The starting design is a 75-residue minibinder that lays two helices against a fumarate/nitrate reduction transcriptional regulator from Salinivirga cyanobacteriivorans, possibly just one domain of it. All structures and binding effects here are computed rather than measured, so they may be mistaken.

Target sequence: MVHENGDFAEGFLRDISIKGLESLRKIITFSQKKMNGRLAEGLLYLSDKIYNTEDFDCQLTRQEIGELTLMNKESVVRLLKEFDEEGILDVKGGRIKILDKERLNKIMQSG

Starting binder sequence: SSLAEDLQFFRILLKAKEKQKAAIRRDIANVIKTSRDGDEKGYKKAKKKFKQDEGTLKNINEEIEEAMEELRKHQ

The predicted pose of the binder on its target:
Amino acid sequence: MVHENGDFAEGFLRDISIKGLESLRKIITFSQKKMNGRLAEGLLYLSDKIYNTEDFDCQLTRQEIGELTLMNKESVVRLLKEFDEEGILDVKGGRIKILDKERLNKIMQSG
Amino acid sequence: SSLAEDLQFFRILLKAKEKQKAAIRRDIANVIKTSRDGDEKGYKKAKKKFKQDEGTLKNINEEIEEAMEELRKHQ
Repeated sequence: MVHENGDFAEGFLRDISIKGLESLRKIITFSQKKMNGRLAEGLLYLSDKIYNTEDFDCQLTRQEIGELTLMNKESVVRLLKEFDEEGILDVKGGRIKILDKERLNKIMQSG
Repeated sequence: SSLAEDLQFFRILLKAKEKQKAAIRRDIANVIKTSRDGDEKGYKKAKKKFKQDEGTLKNINEEIEEAMEELRKHQ
């Protein structure tokens, strides 16, 4: 009884802590996907409506892209790097080339 | 979208317009430079860039007009 009660209490507290961390991870992941979607939307807007090309020299700074996409500059820089590493974009300074427009559209649509 | 979001979008378009005008000034300077240098490949590239950037400015102006129309809907 005493030994089993201690084991049960420890297992129960550990389970609550794990579920709490999983819930926090889901909230963080959902928030991240919304930023990915907003950046994807902003890039497609620049490509389709402003520059009319998938390979453009963006005249907006990273901070200004953040203003367009409702996120801070640091998030823009990080997400552009992630899209570059994933083969969605080729980013060199102010030049942005969309390599996989279909995938970028899917990211925009997922949110 | 909210009035605040539409105003932010409008302000960014105005910033994009001013930056595009500066890019066009640089394109003109590059056309002049490559012409003076006898750089035929550079000249062709500079002319193409200038034409593209003029088209981009036209697109920005059209988007500004649309953004202004969206702002009027909040009145």

On the binder's first helix, Phe9 rests against the target's Tyr45 and Leu68, and Ile12 against its Glu67 and Leu68. The binder's Lys15 and Lys19 form salt bridges with target Glu67 and Glu64, respectively, and its Arg26 hydrogen-bonds to target Gln59. From the second helix, Thr56, Asn59, Ile60 and Glu63 gather around target Ile50.

## Design 1

What happens on changing the binder's phenylalanine 9 to tyrosine and glutamine 20 to alanine?

Predicted binding is much weaker. On the first helix, Phe9 lies against target Tyr45 and Leu68, while Gln20 only grazes target Tyr51 and Gln59. The variant cannot be placed reliably, and neither substitution can be singled out.

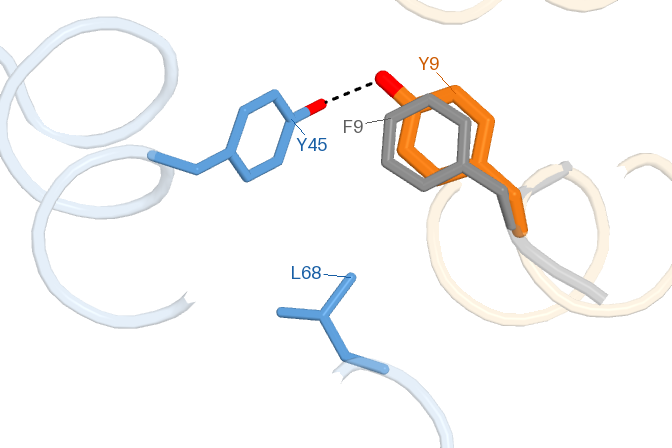
Phenylalanine 9 to tyrosine, with the old side chain gray, the new one orange, and target Tyr45 and Leu68 blue. Each close-up shows one of several predicted models, with close polar atoms joined by dashes; the text goes by what most predictions agree on, which may be fewer bonds.

## Design 2

How does the binder respond to changing lysine 19 to tryptophan and arginine 26 to lysine?

Predicted affinity decreases sharply. Trp19 still touches target Gln59, but a hydrogen bond replaces the salt bridge to target Glu64. The shorter Lys26 loses arginine's hydrogen bond to Gln59. These losses may outweigh a new contact between binder Gln8 and target Glu67.

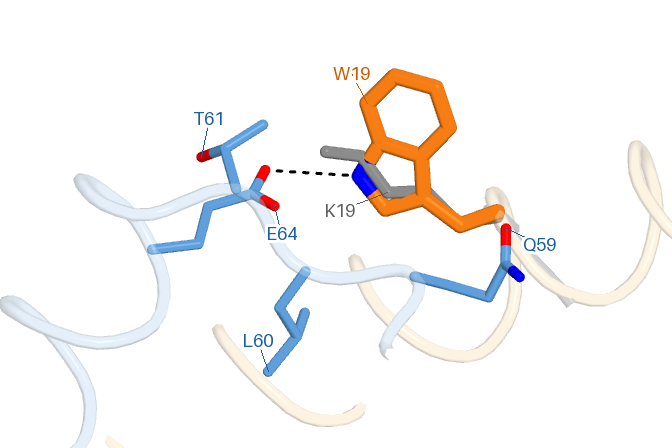
Lysine 19 to tryptophan, beside target Gln59, Leu60, Thr61 and Glu64.

## Design 3

What does changing only lysine 19 to serine do?

It is predicted to diminish binding greatly, and no dependable binding arrangement emerges. Lysine reaches along target Gln59 to pair with target Glu64, which a short, neutral serine probably cannot do.

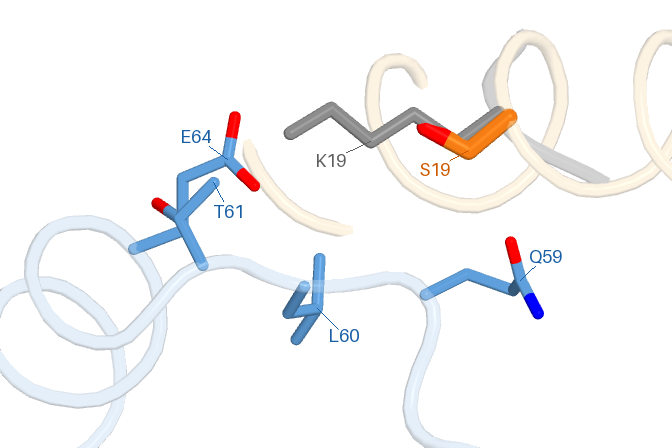
Lysine 19 to serine, near target Gln59 and Glu64.

## Design 4

And what about lysine 19 to glutamate?

Predicted binding is greatly reduced, with the binder's placement uncertain. An acid replaces the partner of target Glu64 and may repel it. Every replacement tried here removes the positive charge, suggesting that the salt bridge matters.

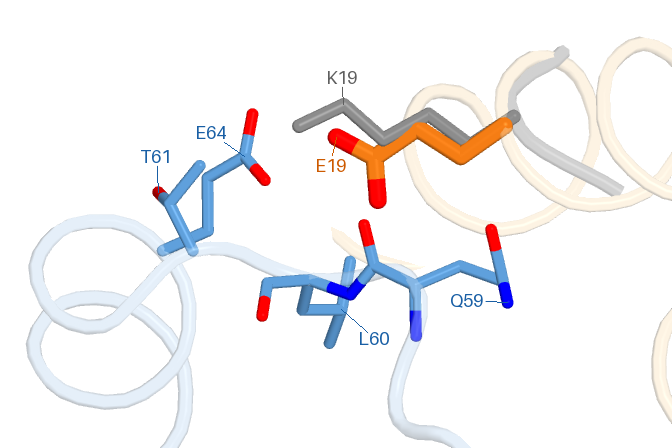
Lysine 19 to glutamate, overlaid on the earlier design's pose near target Gln59 and Glu64.

## Design 5

What follows from changing isoleucine 12 to histidine?

This design is expected to be a far weaker binder. Ile12 fits against target Glu67 and Leu68, and a polar ring may suit the leucine less than a branched hydrocarbon does. The new model is too uncertain to show histidine's contacts.

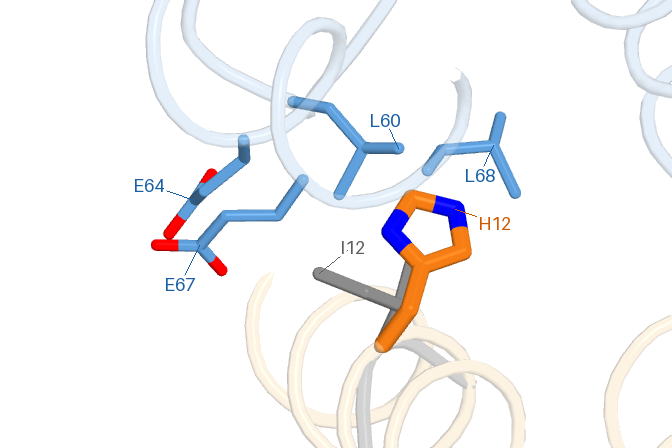
Isoleucine 12 to histidine, overlaid on the earlier design's pose beside target Leu60, Glu64, Glu67 and Leu68.

## Design 6

How does phenylalanine 9 to tyrosine fare alone?

Predicted affinity decreases steeply. Tyr9 stays against target Tyr45 and hydrogen-bonds to it, but leaves target Leu68. Binder Arg26 also loses its bond to target Gln59. The added hydroxyl apparently costs more in fit than its hydrogen bond returns.

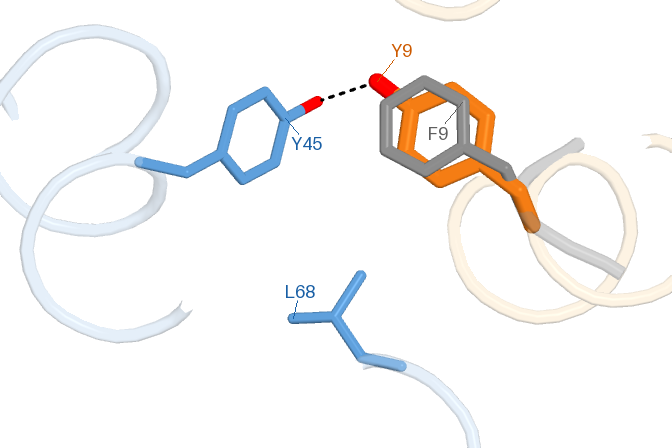
Phenylalanine 9 to tyrosine, beside target Tyr45 and Leu68.

## Design 7

What comes of changing the binder's lysine 15 to asparagine and lysine 49 to aspartate?

The pair is predicted to diminish binding severely. Lys15 touches target Glu64 and pairs with target Glu67, whereas binder Lys49, on the second helix, has no consistent partner. The variant has no trustworthy placement, but losing positive charge near acidic target residues is a plausible cause.

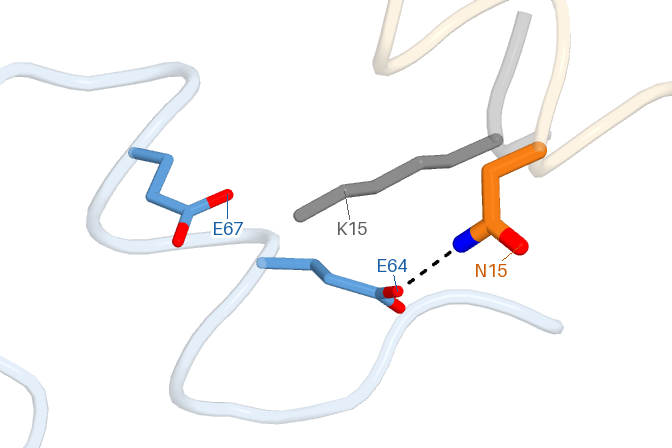
Lysine 15 to asparagine, near target Glu64 and Glu67.

## Design 8

What is the effect of changing alanine 16 to histidine?

Predicted binding is improved. Ala16, on the first helix, scarcely reaches target Leu60. Histidine settles against both Leu60 and target Tyr51 and hydrogen-bonds to the tyrosine, probably filling space that alanine leaves empty. This becomes the best design so far, and His16 is carried forward.

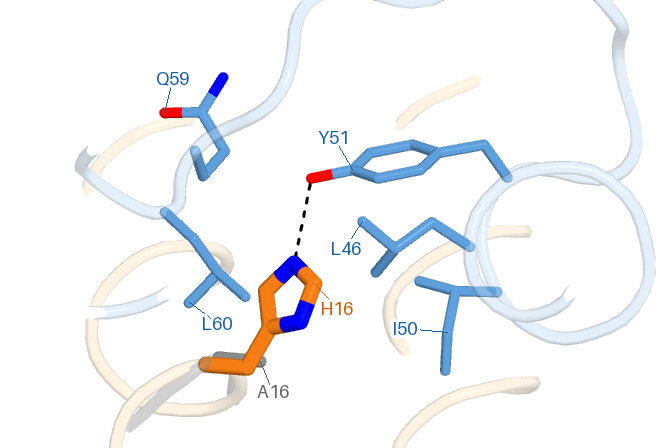
Alanine 16 to histidine, among target Leu46, Ile50, Tyr51, Gln59 and Leu60.

## Design 9

What if phenylalanine 9 to tyrosine is combined with glutamate 63 to proline?

Predicted binding is much weaker than for the best design so far. Tyr9 keeps target Leu68 but loses target Tyr45. Pro63 touches Tyr45 without glutamate's hydrogen bond, loses target Ile50, and may distort the second helix. A new salt bridge from binder Lys15 to target Glu64 apparently cannot compensate.

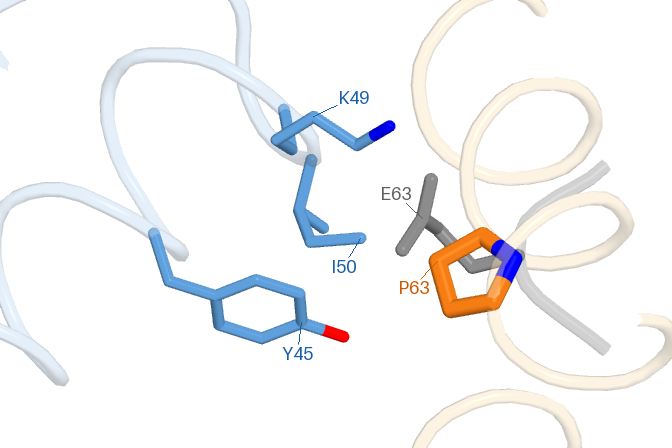
Glutamate 63 to proline, beside target Tyr45, Lys49 and Ile50.

## Design 10

How does changing serine 35 to asparagine affect the design?

Predicted binding is essentially unchanged. Neither side chain makes lasting contact with the target from this first-helix position, which probably explains the tolerance. Serine stays.

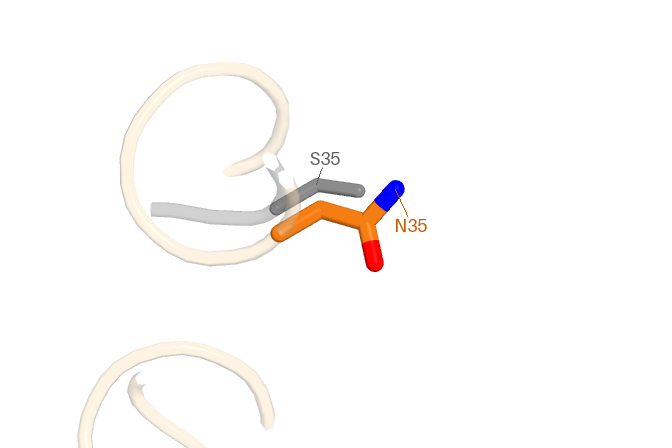
Serine 35 to asparagine, with no target residue close enough to draw.

## Design 11

What results from changing alanine 23 to valine and asparagine 59 to glutamine?

A much weaker binder is expected. Binder Ala23 sits against target Gln59, while binder Asn59 touches target Ile50 and hydrogen-bonds to its backbone. Both replacements are larger and might crowd these contacts, though the variant's position is too uncertain to tell.

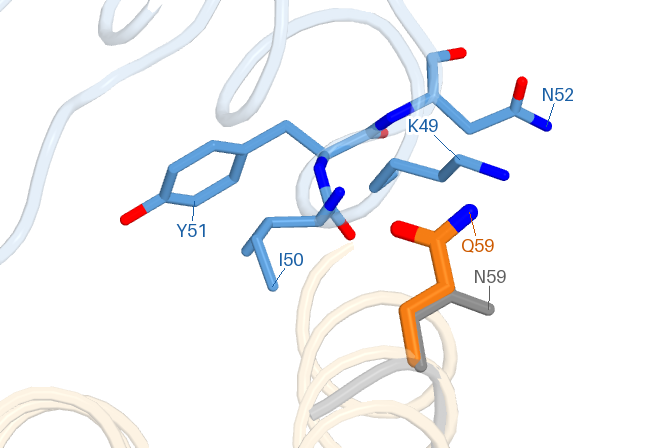
Asparagine 59 to glutamine, overlaid on the earlier design's pose near target Lys49, Ile50, Tyr51 and Asn52.

## Design 12

What happens with isoleucine 32 to alanine and glutamate 66 to lysine?

Predicted affinity increases. Neither original residue engages the target consistently, nor does Ala32 on the first helix. Lys66, on the second, comes near the target's Lys49, a like charge, so the contacts do not explain the gain. Both substitutions join the best design so far.

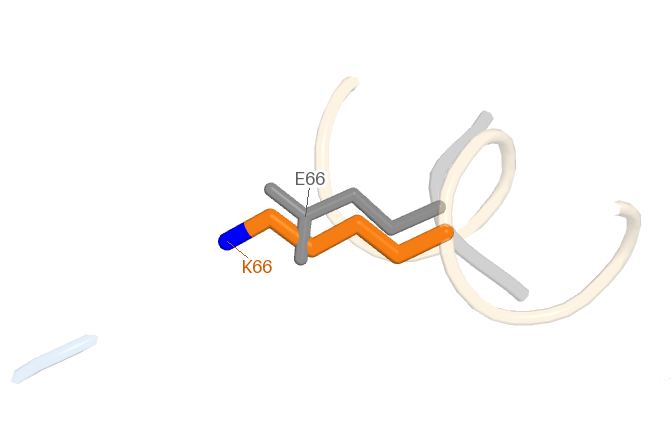
Glutamate 66 to lysine, with no target residue within drawing range.

## Design 13

How do phenylalanine 10 to tyrosine and threonine 56 to alanine fare together?

They are predicted to boost binding. Position 10 has no regular target contact either way, and Ala56 keeps threonine's contacts with target Ile50 and Tyr51. Elsewhere, binder Lys49 gains a salt bridge to target Asp57, binder Ala23 meets target Gln59, and binder Lys66 is no longer near target Lys49. The helices may sit more comfortably, though neither substitution can be credited alone. Both are carried forward.

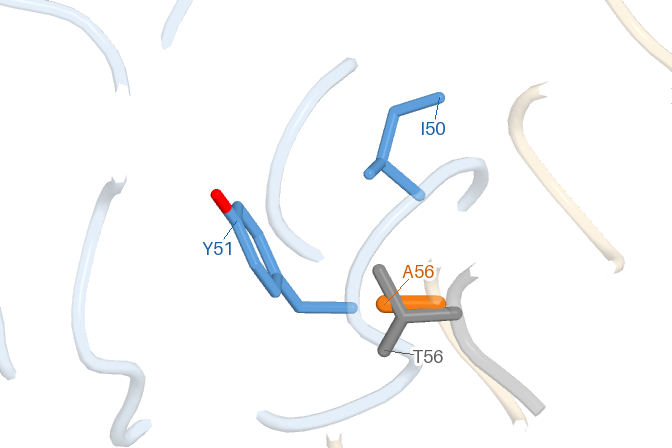
Threonine 56 to alanine, beside target Ile50 and Tyr51.

## Design 14

What does changing lysine 15 to isoleucine and histidine 16 to phenylalanine do?

Predicted binding stays about the same. Ile15 gives up the salt bridge to target Glu67 and only brushes target Glu64. Phe16 loses the hydrogen bond to target Tyr51 but adds nonpolar contacts with target Leu46 and Ile50. Gains and losses may balance, and neither substitution is kept.

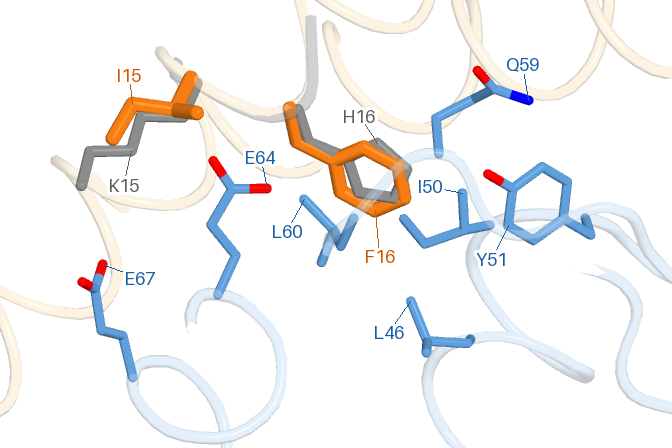
Lysine 15 to isoleucine and histidine 16 to phenylalanine, near target Leu46, Ile50, Tyr51, Glu64 and Glu67.

## Design 15

What if histidine 16 to phenylalanine comes with isoleucine 12 to glutamate?

Predicted binding is sharply reduced. Phe16 makes the same contacts as in the previous design, which points toward position 12. Ile12 now nestles among target Leu60, Glu64 and Leu68, whereas Glu12 lies against the like-charged target Glu67, and the binder shifts. Repulsion and lost nonpolar packing probably both contribute.

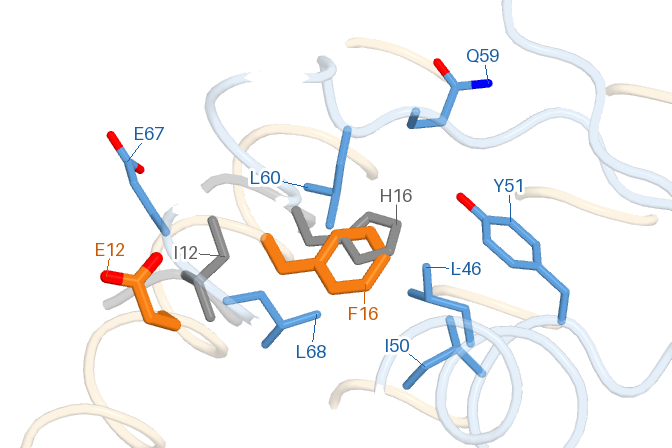
Isoleucine 12 to glutamate and histidine 16 to phenylalanine, near target Tyr51, Leu60, Glu67 and Leu68.

## Design 16

What follows from glutamine 20 to asparagine and glutamate 63 to aspartate?

Predicted affinity holds roughly steady. Asn20 turns a glancing contact with target Gln59 into a hydrogen bond. Asp63 keeps the bond to target Tyr45 and trades contact with target Ile50 for a salt bridge to target Lys49. The binder shifts and gains other hydrogen bonds, but its Arg26 loses target Gln59 and its Lys49 loses the salt bridge to target Asp57. The exchanges seem to cancel, and neither substitution is kept.

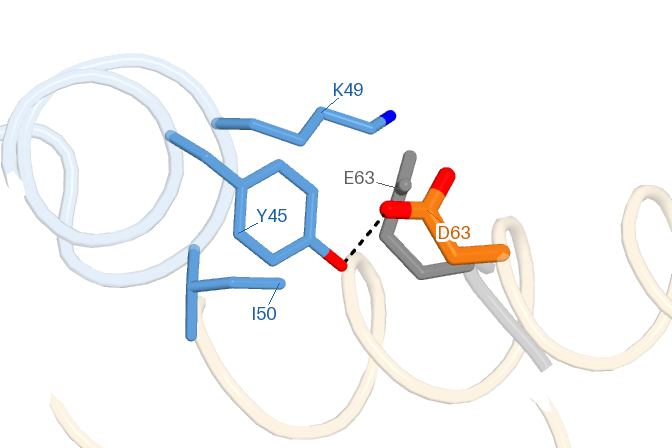
Glutamate 63 to aspartate, beside target Tyr45, Lys49 and Ile50.

## Design 17

How does the binder respond to lysine 15 to tyrosine?

Predicted binding is weaker. Tyr15 merely skims target Glu67, where lysine forms a salt bridge. Since isoleucine loses that bridge without evident cost alongside Phe16, the bulky ring's fit may also matter.

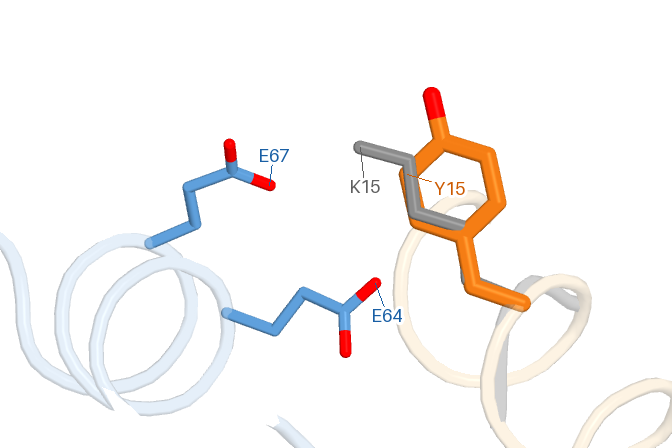
Lysine 15 to tyrosine, near target Glu64 and Glu67.

## Design 18

What does histidine 16 to phenylalanine do by itself?

It leaves predicted binding about unchanged. Phe16 keeps target Tyr51 and Leu60 and reaches target Leu46 and Ile50. Binder Gln20 gains packing with target Tyr51 and Gln59, while binder Glu63 leaves target Ile50. Broader nonpolar contact seems to offset histidine's lost hydrogen bond, and His16 stays.

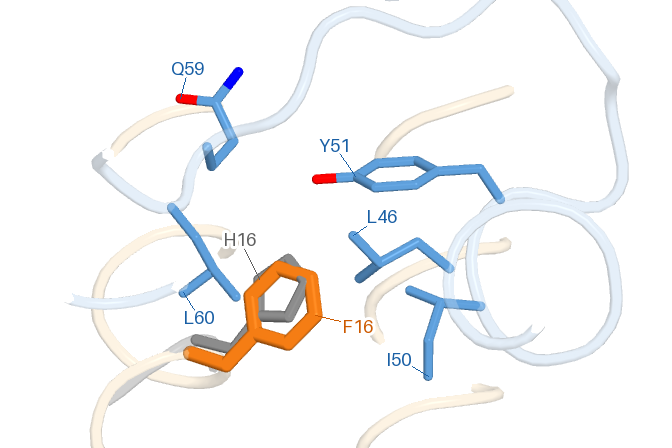
Histidine 16 to phenylalanine, among target Leu46, Ile50, Tyr51, Gln59 and Leu60.

## Design 19

What is the effect of lysine 15 to proline?

Predicted affinity decreases greatly. Pro15 loses the salt bridge to target Glu67 and hardly reaches target Glu64. The binder moves, and its Lys19 stops packing against Glu64. Isoleucine and tyrosine cost less here, so proline probably also disturbs the helix, being unable to donate a backbone hydrogen bond.

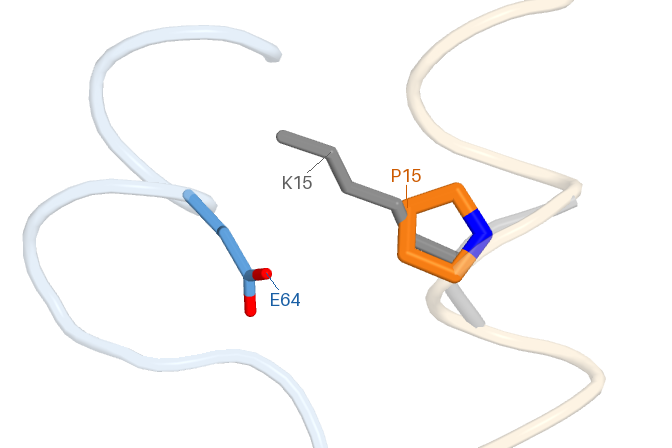
Lysine 15 to proline near target Glu64, with the old binder overlaid on the new pose.

## The resulting binder

Design 13 is the best overall and is expected to be a much stronger binder than the start. It carries phenylalanine 10 to tyrosine, alanine 16 to histidine, isoleucine 32 to alanine, threonine 56 to alanine and glutamate 66 to lysine.

Final binder sequence: SSLAEDLQFYRILLKHKEKQKAAIRRDIANVAKTSRDGDEKGYKKAKKKFKQDEGALKNINEEIEKAMEELRKHQ

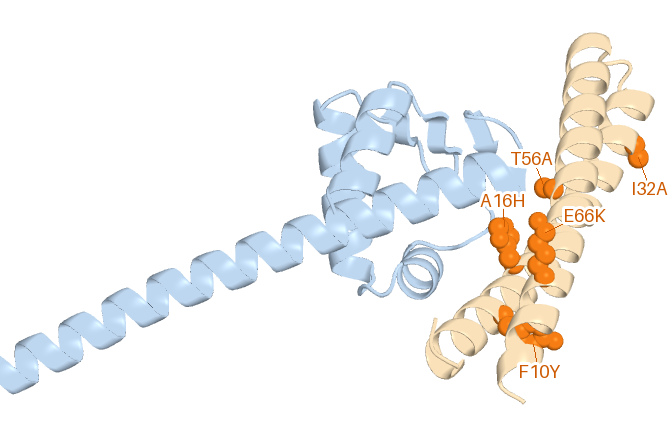
The final complex, with the target pale blue, the binder pale orange and side chains that differ from the start as orange spheres.

The predictions favor a largely nonpolar center on the first helix: phenylalanine at 9 against target Tyr45 and Leu68, isoleucine at 12 against target Leu60 and Leu68, and a histidine or phenylalanine ring at 16 against target Tyr51 and Leu60. Beside it, they favor a positive side chain at 19 for target Glu64. Lysine at 15 suits target Glu67, though isoleucine is tolerated alongside Phe16. The favored design also keeps Ala23 and Arg26 facing target Gln59.

On the second helix, the models favor Ala56, Asn59 and Ile60 around target Ile50, an acid at 63 bonding to target Tyr45, and a lysine at 49 for target Asp57, although none of these is tested alone. The predictions argue against a hydroxyl on the ring at 9, polar or acidic residues at 12, loss of the positive charge at 19, tyrosine at 15, and proline within the contacting helices.